User: The target is a PKD domain-containing protein from Nocardioides.

Target sequence: MGGACGRVVACTTRSGSRGVLHDVTVDGEAAGRQCIGDEEASDAAVVTPGLVQRAMRRLAWPASPLTVQPPDGLTLVNFDTNFYTTGTEPVTRAVTLLGQQITIEATPIEYAWHFGDGEVRRTAEAGAPYPDLRITHSYLRKDTYDVRLDTTYGGRFRVDNGPWQDIPGTVTITGTPQSLRAIEARPTLVGY

Starting binder: MTEWEKKQAEKFLRQAGIDPDKLSEDEKNEFALDFIELFIERKPKSIELNIGGKKWRFEFIDD

Modelled complex:
């Protein structure tokens, strides 16, 4: 947020109390304002974990890419279809709260594998590509299934160069469904 | 060739009515590799294999 000398702008919190809008930046870019109540602001020389939790929940965190093997939306009935994600690395964002620079690090801590047939598997692990299959599922009927990977992030933050502190709670990011078609193989004896 | 691949190959051979116990390890490995390549390379709608001295066509039915 460059150059704008802040005009104090009054606002009303969700609880109905008076507040002042405070600029929020994310990774150096303007990201709107947060209404902070007068009493909270007068105490808030200190960024609390609760304030950071609210900020973390407003941020967009990446969905984990879901990879399915076999590729291109096709598998066979009764085949151990493999699932994994490369979205395993922590993601950081710099946020300005109450005039202080906050670094938030979000780390995937749980994956929910929705197989589209009503079955869901939850793991801490991200699976692995063939040949080291870790997360597999077999479909018993010809059909089209909507498969999806949801990722739950835990977080920690630091103020400026201070120590890391845990952010209470988690944020779950729902993945975009992918279509997976289960088909059958039909053998025919065709020669001697 | 992994144990997982061999297990999948035997599963599909049995479903096809082909007794994997009557095939050599090389024949089973070739079958397994052809299925893996199919899924990776998006092979045509069918493959033909010589298994146990007989020619088989495997069609992938998407009805």
């Amino acid at each position: 947020m460059g150059g704008a000398c802040g005009r104090v702008v009054a606002c009303t919190t969700r609880s109905g109390s008076r507040g002042v809008l405070h600029d929020v930046t994310v990774d150096g870019e303007a990201a709107g304002r947060q209404c902070i109540g007068d009493e909270e602001a007068s105490d808030a020389a200190v960024v609390t974990p609760g304030l950071v939790q609210r900020a973390m929940r407003r941020l967009a965190w990446p969905a984990s890419p879901l990879t399915v093997q076999p590729p291109d939306g096709l598998t066979l009935v009764n085949f151990d279809t493999n699932f994994y994600t490369t979205g395993t690395e922590p993601v950081t964002r710099a946020v300005t709260l109450l005039g202080q620079q906050i670094t938030i690090e979000a780390t995937p801590i749980e994956y929910a594998w929705h197989f589209g047939d009503g079955e869901v598997r939850r793991t801490a692990e991200a699976g692995a590509p063939y040949p080291d299959l870790r997360i597999t599922h077999s479909y018993l009927r010809k059909d089209t299934y909507d498969v999806r990977l949801d990722t739950t992030y835990g977080g920690r933050f630091r103020v400026d160069n201070g120590p890391w502190q845990d952010i209470p709670g988690t944020v779950t990011i729902t993945g975009t469904p992918q279509s997976l078609r289960a088909i059958e193989a039909r053998p025919t004896l065709v020669g001697y | 060739m992994t144990e997982w691949e061999k297990k999948q190959a035997e599963k599909f051979l049995r479903q096809a009515g082909i007794d994997p116990d009557k095939l050599s390890e090389d024949e089973k490995n070739e079958f397994a590799l052809d299925f893996i390549e199919l899924f990776i390379e998006r092979k045509p709608k069918s493959i033909e294999l010589n298994i146990g001295g007989k020619k088989w066509r495997f069609e992938f039915i998407d009805d």

Model: All structures and outcomes here come from computational prediction, so real binding may differ.

User: What is the expected effect of the binder mutation P44W?

Model: It is expected to leave binding about the same. Neither proline nor tryptophan makes lasting contact with the target from this loop position. The starting design remains the parent, the best design so far.

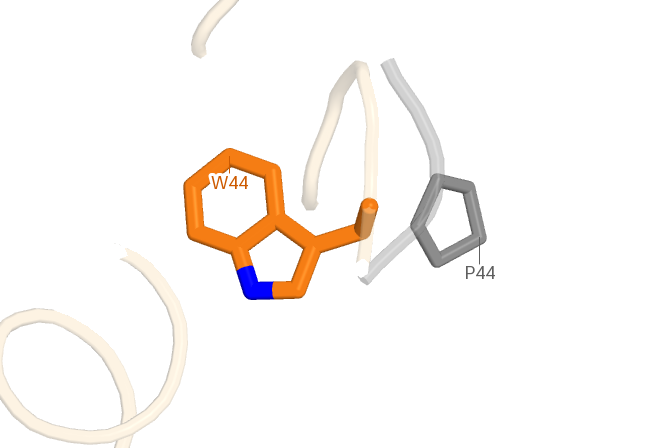
P44W, with the old binder laid onto the new pose and no target residue close enough to draw; close-ups show old side chains in gray, new ones in orange and target residues in blue. Here and below, any dashes link polar atoms that lie close in one sampled model; the text follows the consensus of the predictions, so the two can differ.

User: How does F58D affect the bound state?

Model: The bound state is predicted to be destabilised. F58, in the binder's second strand, rests against target P187, whereas the mutant cannot be placed reliably. Aromatic rings stack well on proline, and a small, charged aspartate is probably a poor substitute.

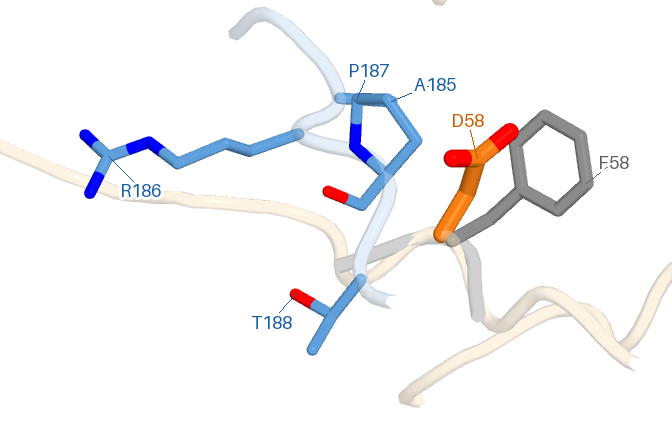
F58D with target A185, R186, P187 and T188.

User: How does F58E look for binding?

Model: Poor: predicted binding deteriorates, again with no dependable placement. Glutamate is longer than aspartate but just as charged, which suggests that target P187 needs a nonpolar partner. The parent keeps F58.

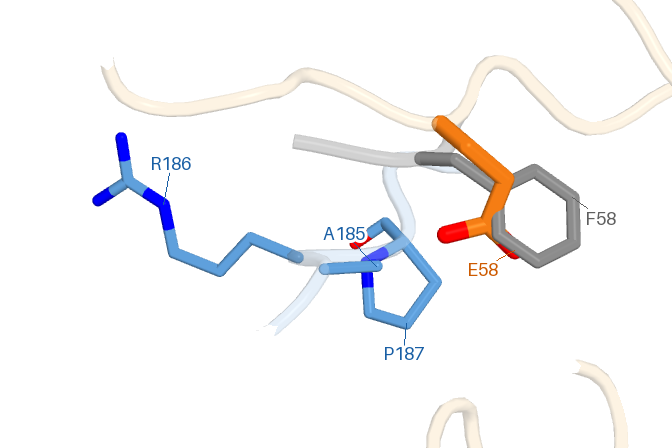
F58E with target A185, R186 and P187.

User: Is the binder worse than the parent after K55L?

Model: No, it is predicted to bind better. Both residues lie against target V190 and G191 and pair with them through backbone hydrogen bonds. Uncharged leucine may suit the valine better, and may also favor a strand shape. Elsewhere, binder Q15 gains a hydrogen bond to the backbone of target A185, while binder K11 eases away from target N78. This mutant becomes the parent.

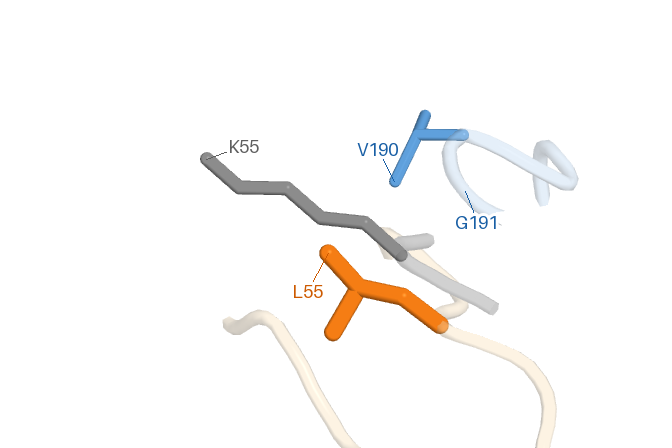
K55L with target V190 and G191.

User: Could E5Q, K11R and D62N together cost the binder some grip?

Model: Yes, the modelled grip loosens greatly, and no clear binding mode emerges. In the parent's first helix, E5 hydrogen-bonds to target Y130, and K11 bonds to the backbone of target N78 and forms a salt bridge with target D80. Binder D62, in the tail, forms another with target R181. Neutral asparagine cannot keep that bridge, but no single mutation can be blamed.

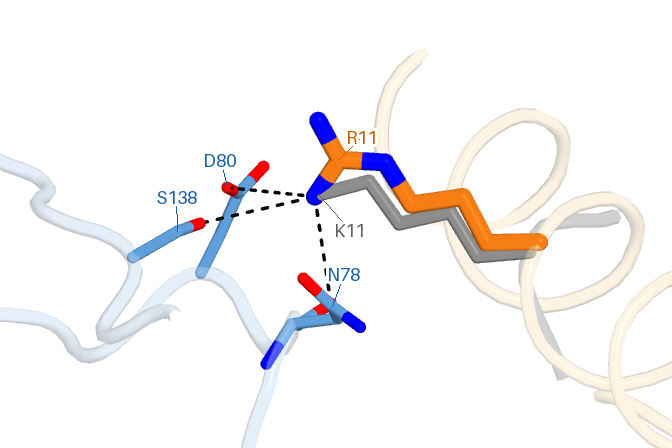
K11R with target N78, D80 and S138.

User: What should I expect from F39L?

Model: It is expected to diminish binding. F39, in the binder's second helix, touches target P70 and L76. Leucine reaches L76 and F79 but loses P70, so it may be too small to span this nonpolar patch. The hydrogen bond from binder Q15 to target A185 also disappears. F39 stays.

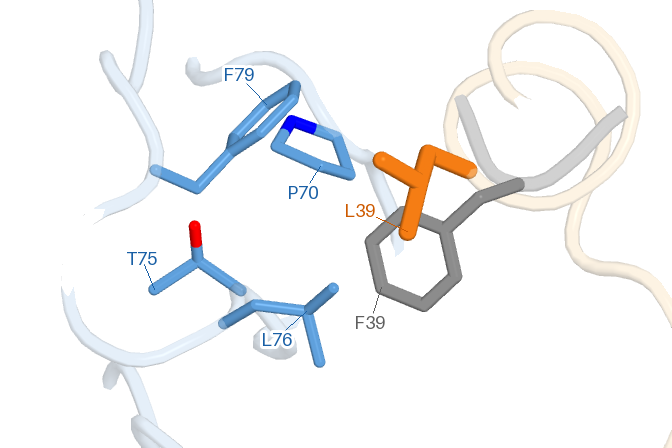
F39L with target P70, T75, L76 and F79.

User: What do E5Y, F39I and E59Y together do to the bound state?

Model: They strongly destabilise it in the prediction, leaving the binder's position uncertain. The mutant replaces the glutamate bonded to target Y130, the ring against target P70 and L76, and the strand glutamate that forms a salt bridge with target R186. Any of these could matter, and the parent is unchanged.

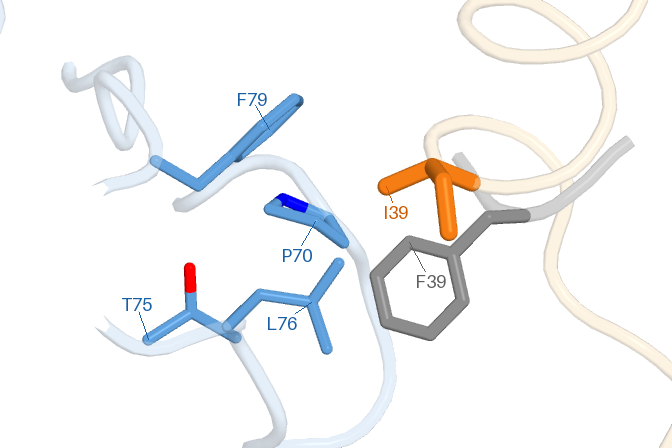
F39I with target P70, T75, L76 and F79.

User: How does the combination of W4Q, Q8N and K11R look?

Model: Very promising: predicted binding improves greatly. All three sit in the binder's first helix. W4 lies against target F79, D80, Y130 and L133, whereas Q4 has no persistent contact. The shorter N8 still hydrogen-bonds to target D80. R11 gives up lysine's salt bridge with D80, instead hydrogen-bonding to target N78 and leaning on it and on L140.

Binder F12 also shifts from target F79 toward N78, and binder E5 leaves target Y130 for the vicinity of D80. Removing the bulky tryptophan may let the helix settle differently, but the credit belongs to the set. This mutant is the new parent.

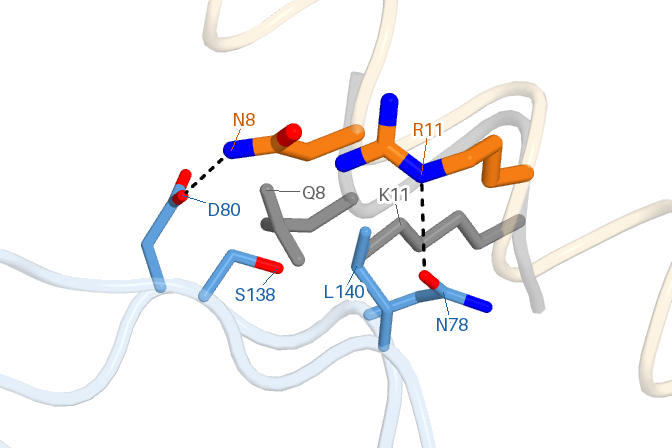
K11R and Q8N with target N78, D80, S138 and L140, the old binder laid onto the new pose.

User: Does P44W make a worse binder than this parent?

Model: Yes, it is predicted to bind far worse. Position 44 still makes no lasting target contact, yet binder F12, Q15 and F35 lose their contacts with target N78, E184 and L76, respectively, despite gains at binder E59 and F60. Proline may shape the loop in a way this parent depends on, so it stays.

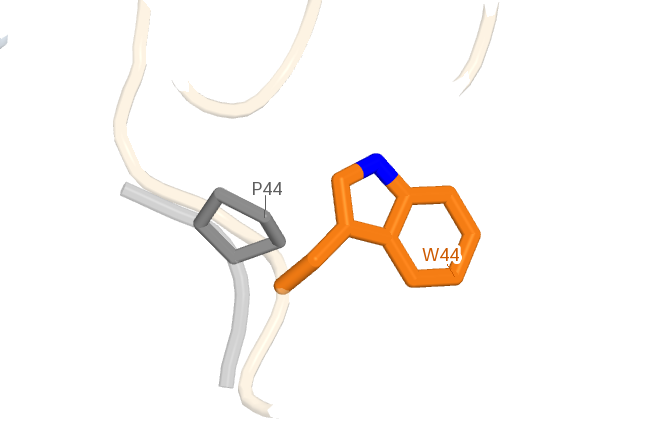
P44W, with no target residue close enough to draw.

User: Could E5D loosen the grip?

Model: Yes, the predicted grip loosens sharply, and the mutant finds no convincing position. Binder E5 sits near the like-charged target D80. Aspartate keeps that charge and is less favorable in a helix, which may matter, but the contacts do not settle the cause. E5 is retained.

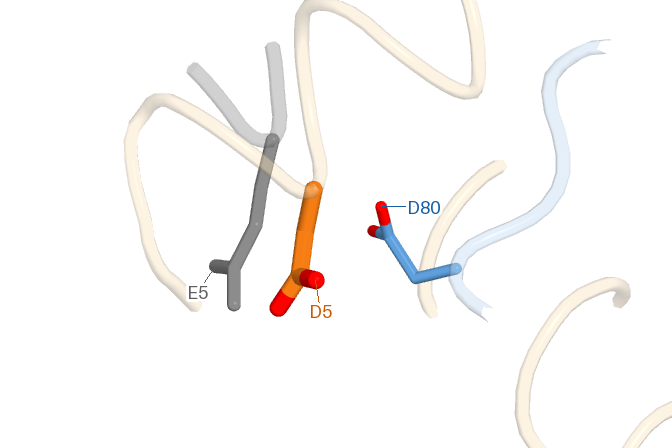
E5D with target D80, the mutant laid onto the parent's pose.

User: What is the expected effect of R57G?

Model: It is expected to diminish binding greatly. Glycine keeps the backbone hydrogen bond to target T188 but loses arginine's contact with target V190. Its flexibility probably also weakens the binder's strand, so backbone pairing alone seems insufficient. R57 stays.

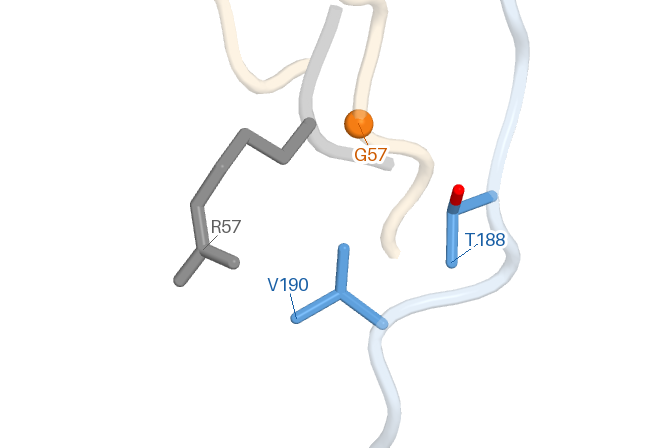
R57G with target T188 and V190.

User: How would you characterise the impact of F12V?

Model: The modelled bound state is strongly destabilised. From the first helix, F12 reaches target L76, N78 and A185, while valine touches only F79. The helix seems to shift around the smaller side chain: binder Q4 and E5 pick up contacts, but binder N8 and R11 lose their hydrogen bonds to target D80 and N78. The parent keeps F12.

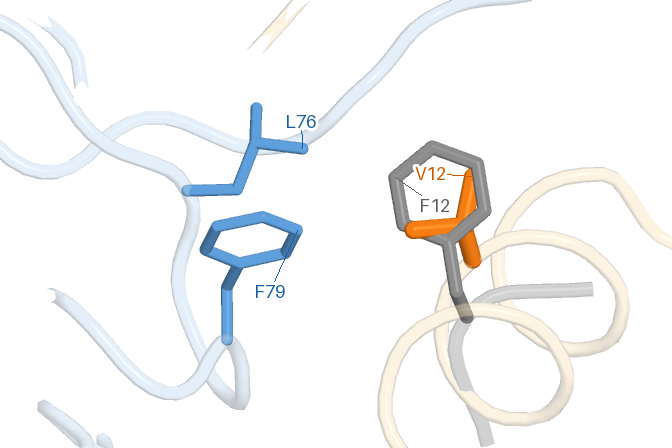
F12V with target L76 and F79, the old binder laid onto the new pose.

User: How does F39L look on the current parent?

Model: Very poor: predicted binding deteriorates sharply, with no trustworthy arrangement of the complex. Binder F39 now covers target P70, L76 and F79 together, and leucine again seems unable to replace the broad ring.

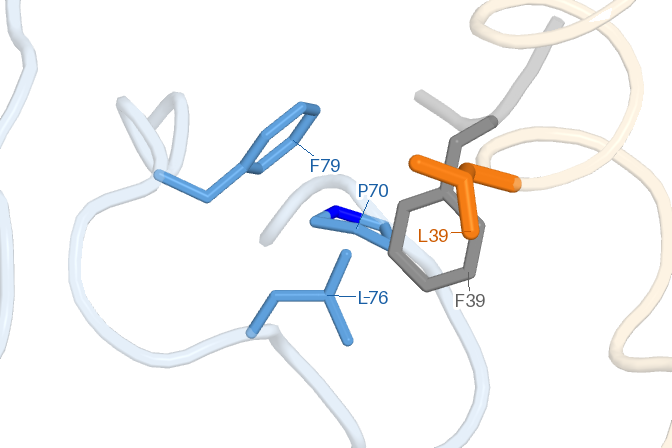
F39L with target P70, L76 and F79.

User: Is the binder worse after I61N?

Model: No, it is predicted to bind better. Both residues only graze target I183 from the binder's tail, while neighboring binder D62 trades its salt bridge with target R181 for a backbone hydrogen bond. A polar residue may suit this lightly engaged position, though the contacts do not clearly explain the gain. This mutant becomes the parent.

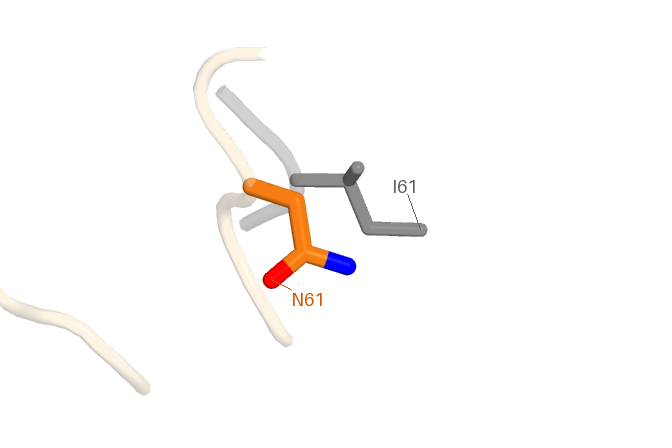
I61N, with no target residue close enough to draw.

User: Could Q15N cost some grip?

Model: Yes, the computed grip is much looser. Binder Q15 rests against target E184 and hydrogen-bonds to the backbone of A185. Asparagine merely brushes target V77, N78 and E184. It has the same amide group but is one carbon shorter, probably too short to make the bond. Q15 stays.

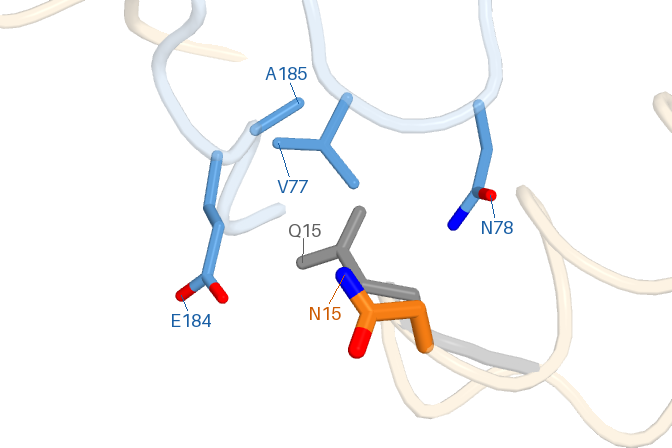
Q15N with target V77, N78, E184 and A185.

User: What should I expect from F39L, I40F and P44W together?

Model: They are expected to diminish binding greatly, and the mutant has no well-defined placement. Beside binder F39, I40 fits against target Q69, F79 and Y130, where a ring might crowd the surface. However, F39L and P44W each score poorly alone on the previous parent, so the effect of I40F is unknown. None is kept.

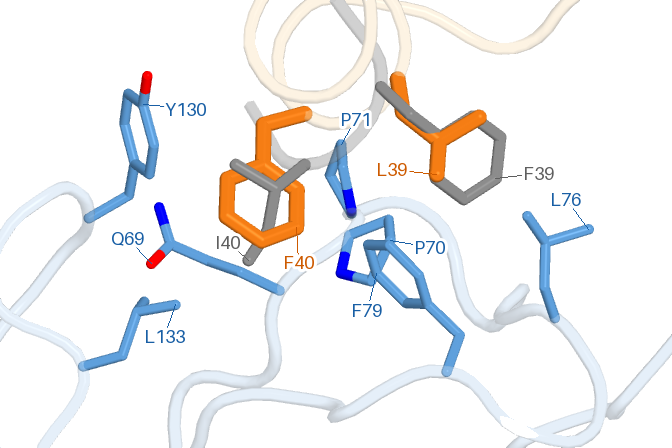
I40F and F39L with target Q69, P70, P71, L76, F79, Y130 and L133.

User: How do E5D, Q15N and P44W together affect the bound state?

Model: It is predicted to be strongly destabilised, with the binder's location unresolved. The mutant shortens both the acid near target D80 and the amide that reaches target A185, and it removes the loop proline. Each mutation has a setback of its own, and combining them brings no rescue.

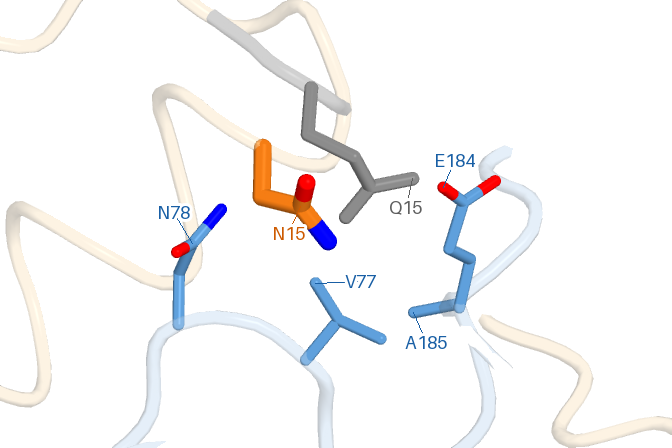
Q15N with target V77, N78, E184 and A185.

User: How does P44W alone look on this parent?

Model: Very poor: predicted binding falls steeply. Tryptophan again stays clear of the target, but binder R11, F12 and Q15 lose their close fit against target L140, N78 and E184, respectively. New contacts from binder Q15, E59 and F60 apparently do not compensate. The effect seems indirect, and P44 stays.

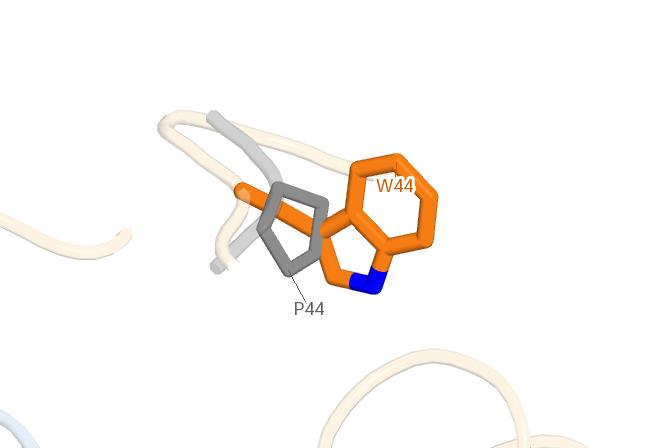
P44W, with no target residue close enough to draw.

User: Which design is best overall, and what does this target want?

Model: The best carries W4Q, Q8N, K11R, K55L and I61N. It is predicted to bind far better than the starting design, with a confidently modelled interface.

Final binder: MTEQEKKNAERFLRQAGIDPDKLSEDEKNEFALDFIELFIERKPKSIELNIGGKLWRFEFNDD

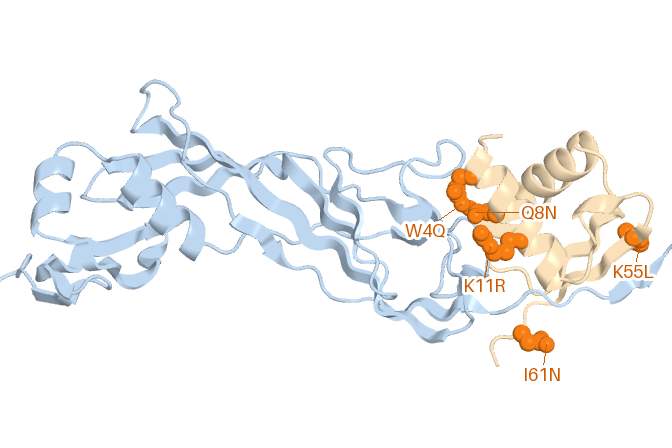
The final complex, with the target pale blue, the binder pale orange and side chains that differ from the start as orange spheres.

The predictions favor broad nonpolar coverage of target P70, L76 and F79, supplied by binder F12, F35, I36, F39 and I40, with phenylalanine preferred at 12 and 39. They also favor a binder strand paired with target T188 to G191, with leucine at 55, a substantial side chain such as arginine at 57, and the rings of W56 and F58 against target P187.

Among the polar residues, binder position 15 needs glutamine's reach to the backbone of target A185. Binder Q4, N8 and R11 are favored as a set, with N8 meeting target D80 and R11 meeting N78 and L140. In the tail, asparagine is preferred to isoleucine at 61.

The predictions argue against acids at binder position 58, glycine at 57, and smaller side chains at 5, 12, 15 or 39. Tryptophan in place of P44 is also best avoided: although it makes no lasting target contact and looks harmless in the starting design, it is costly in the improved ones.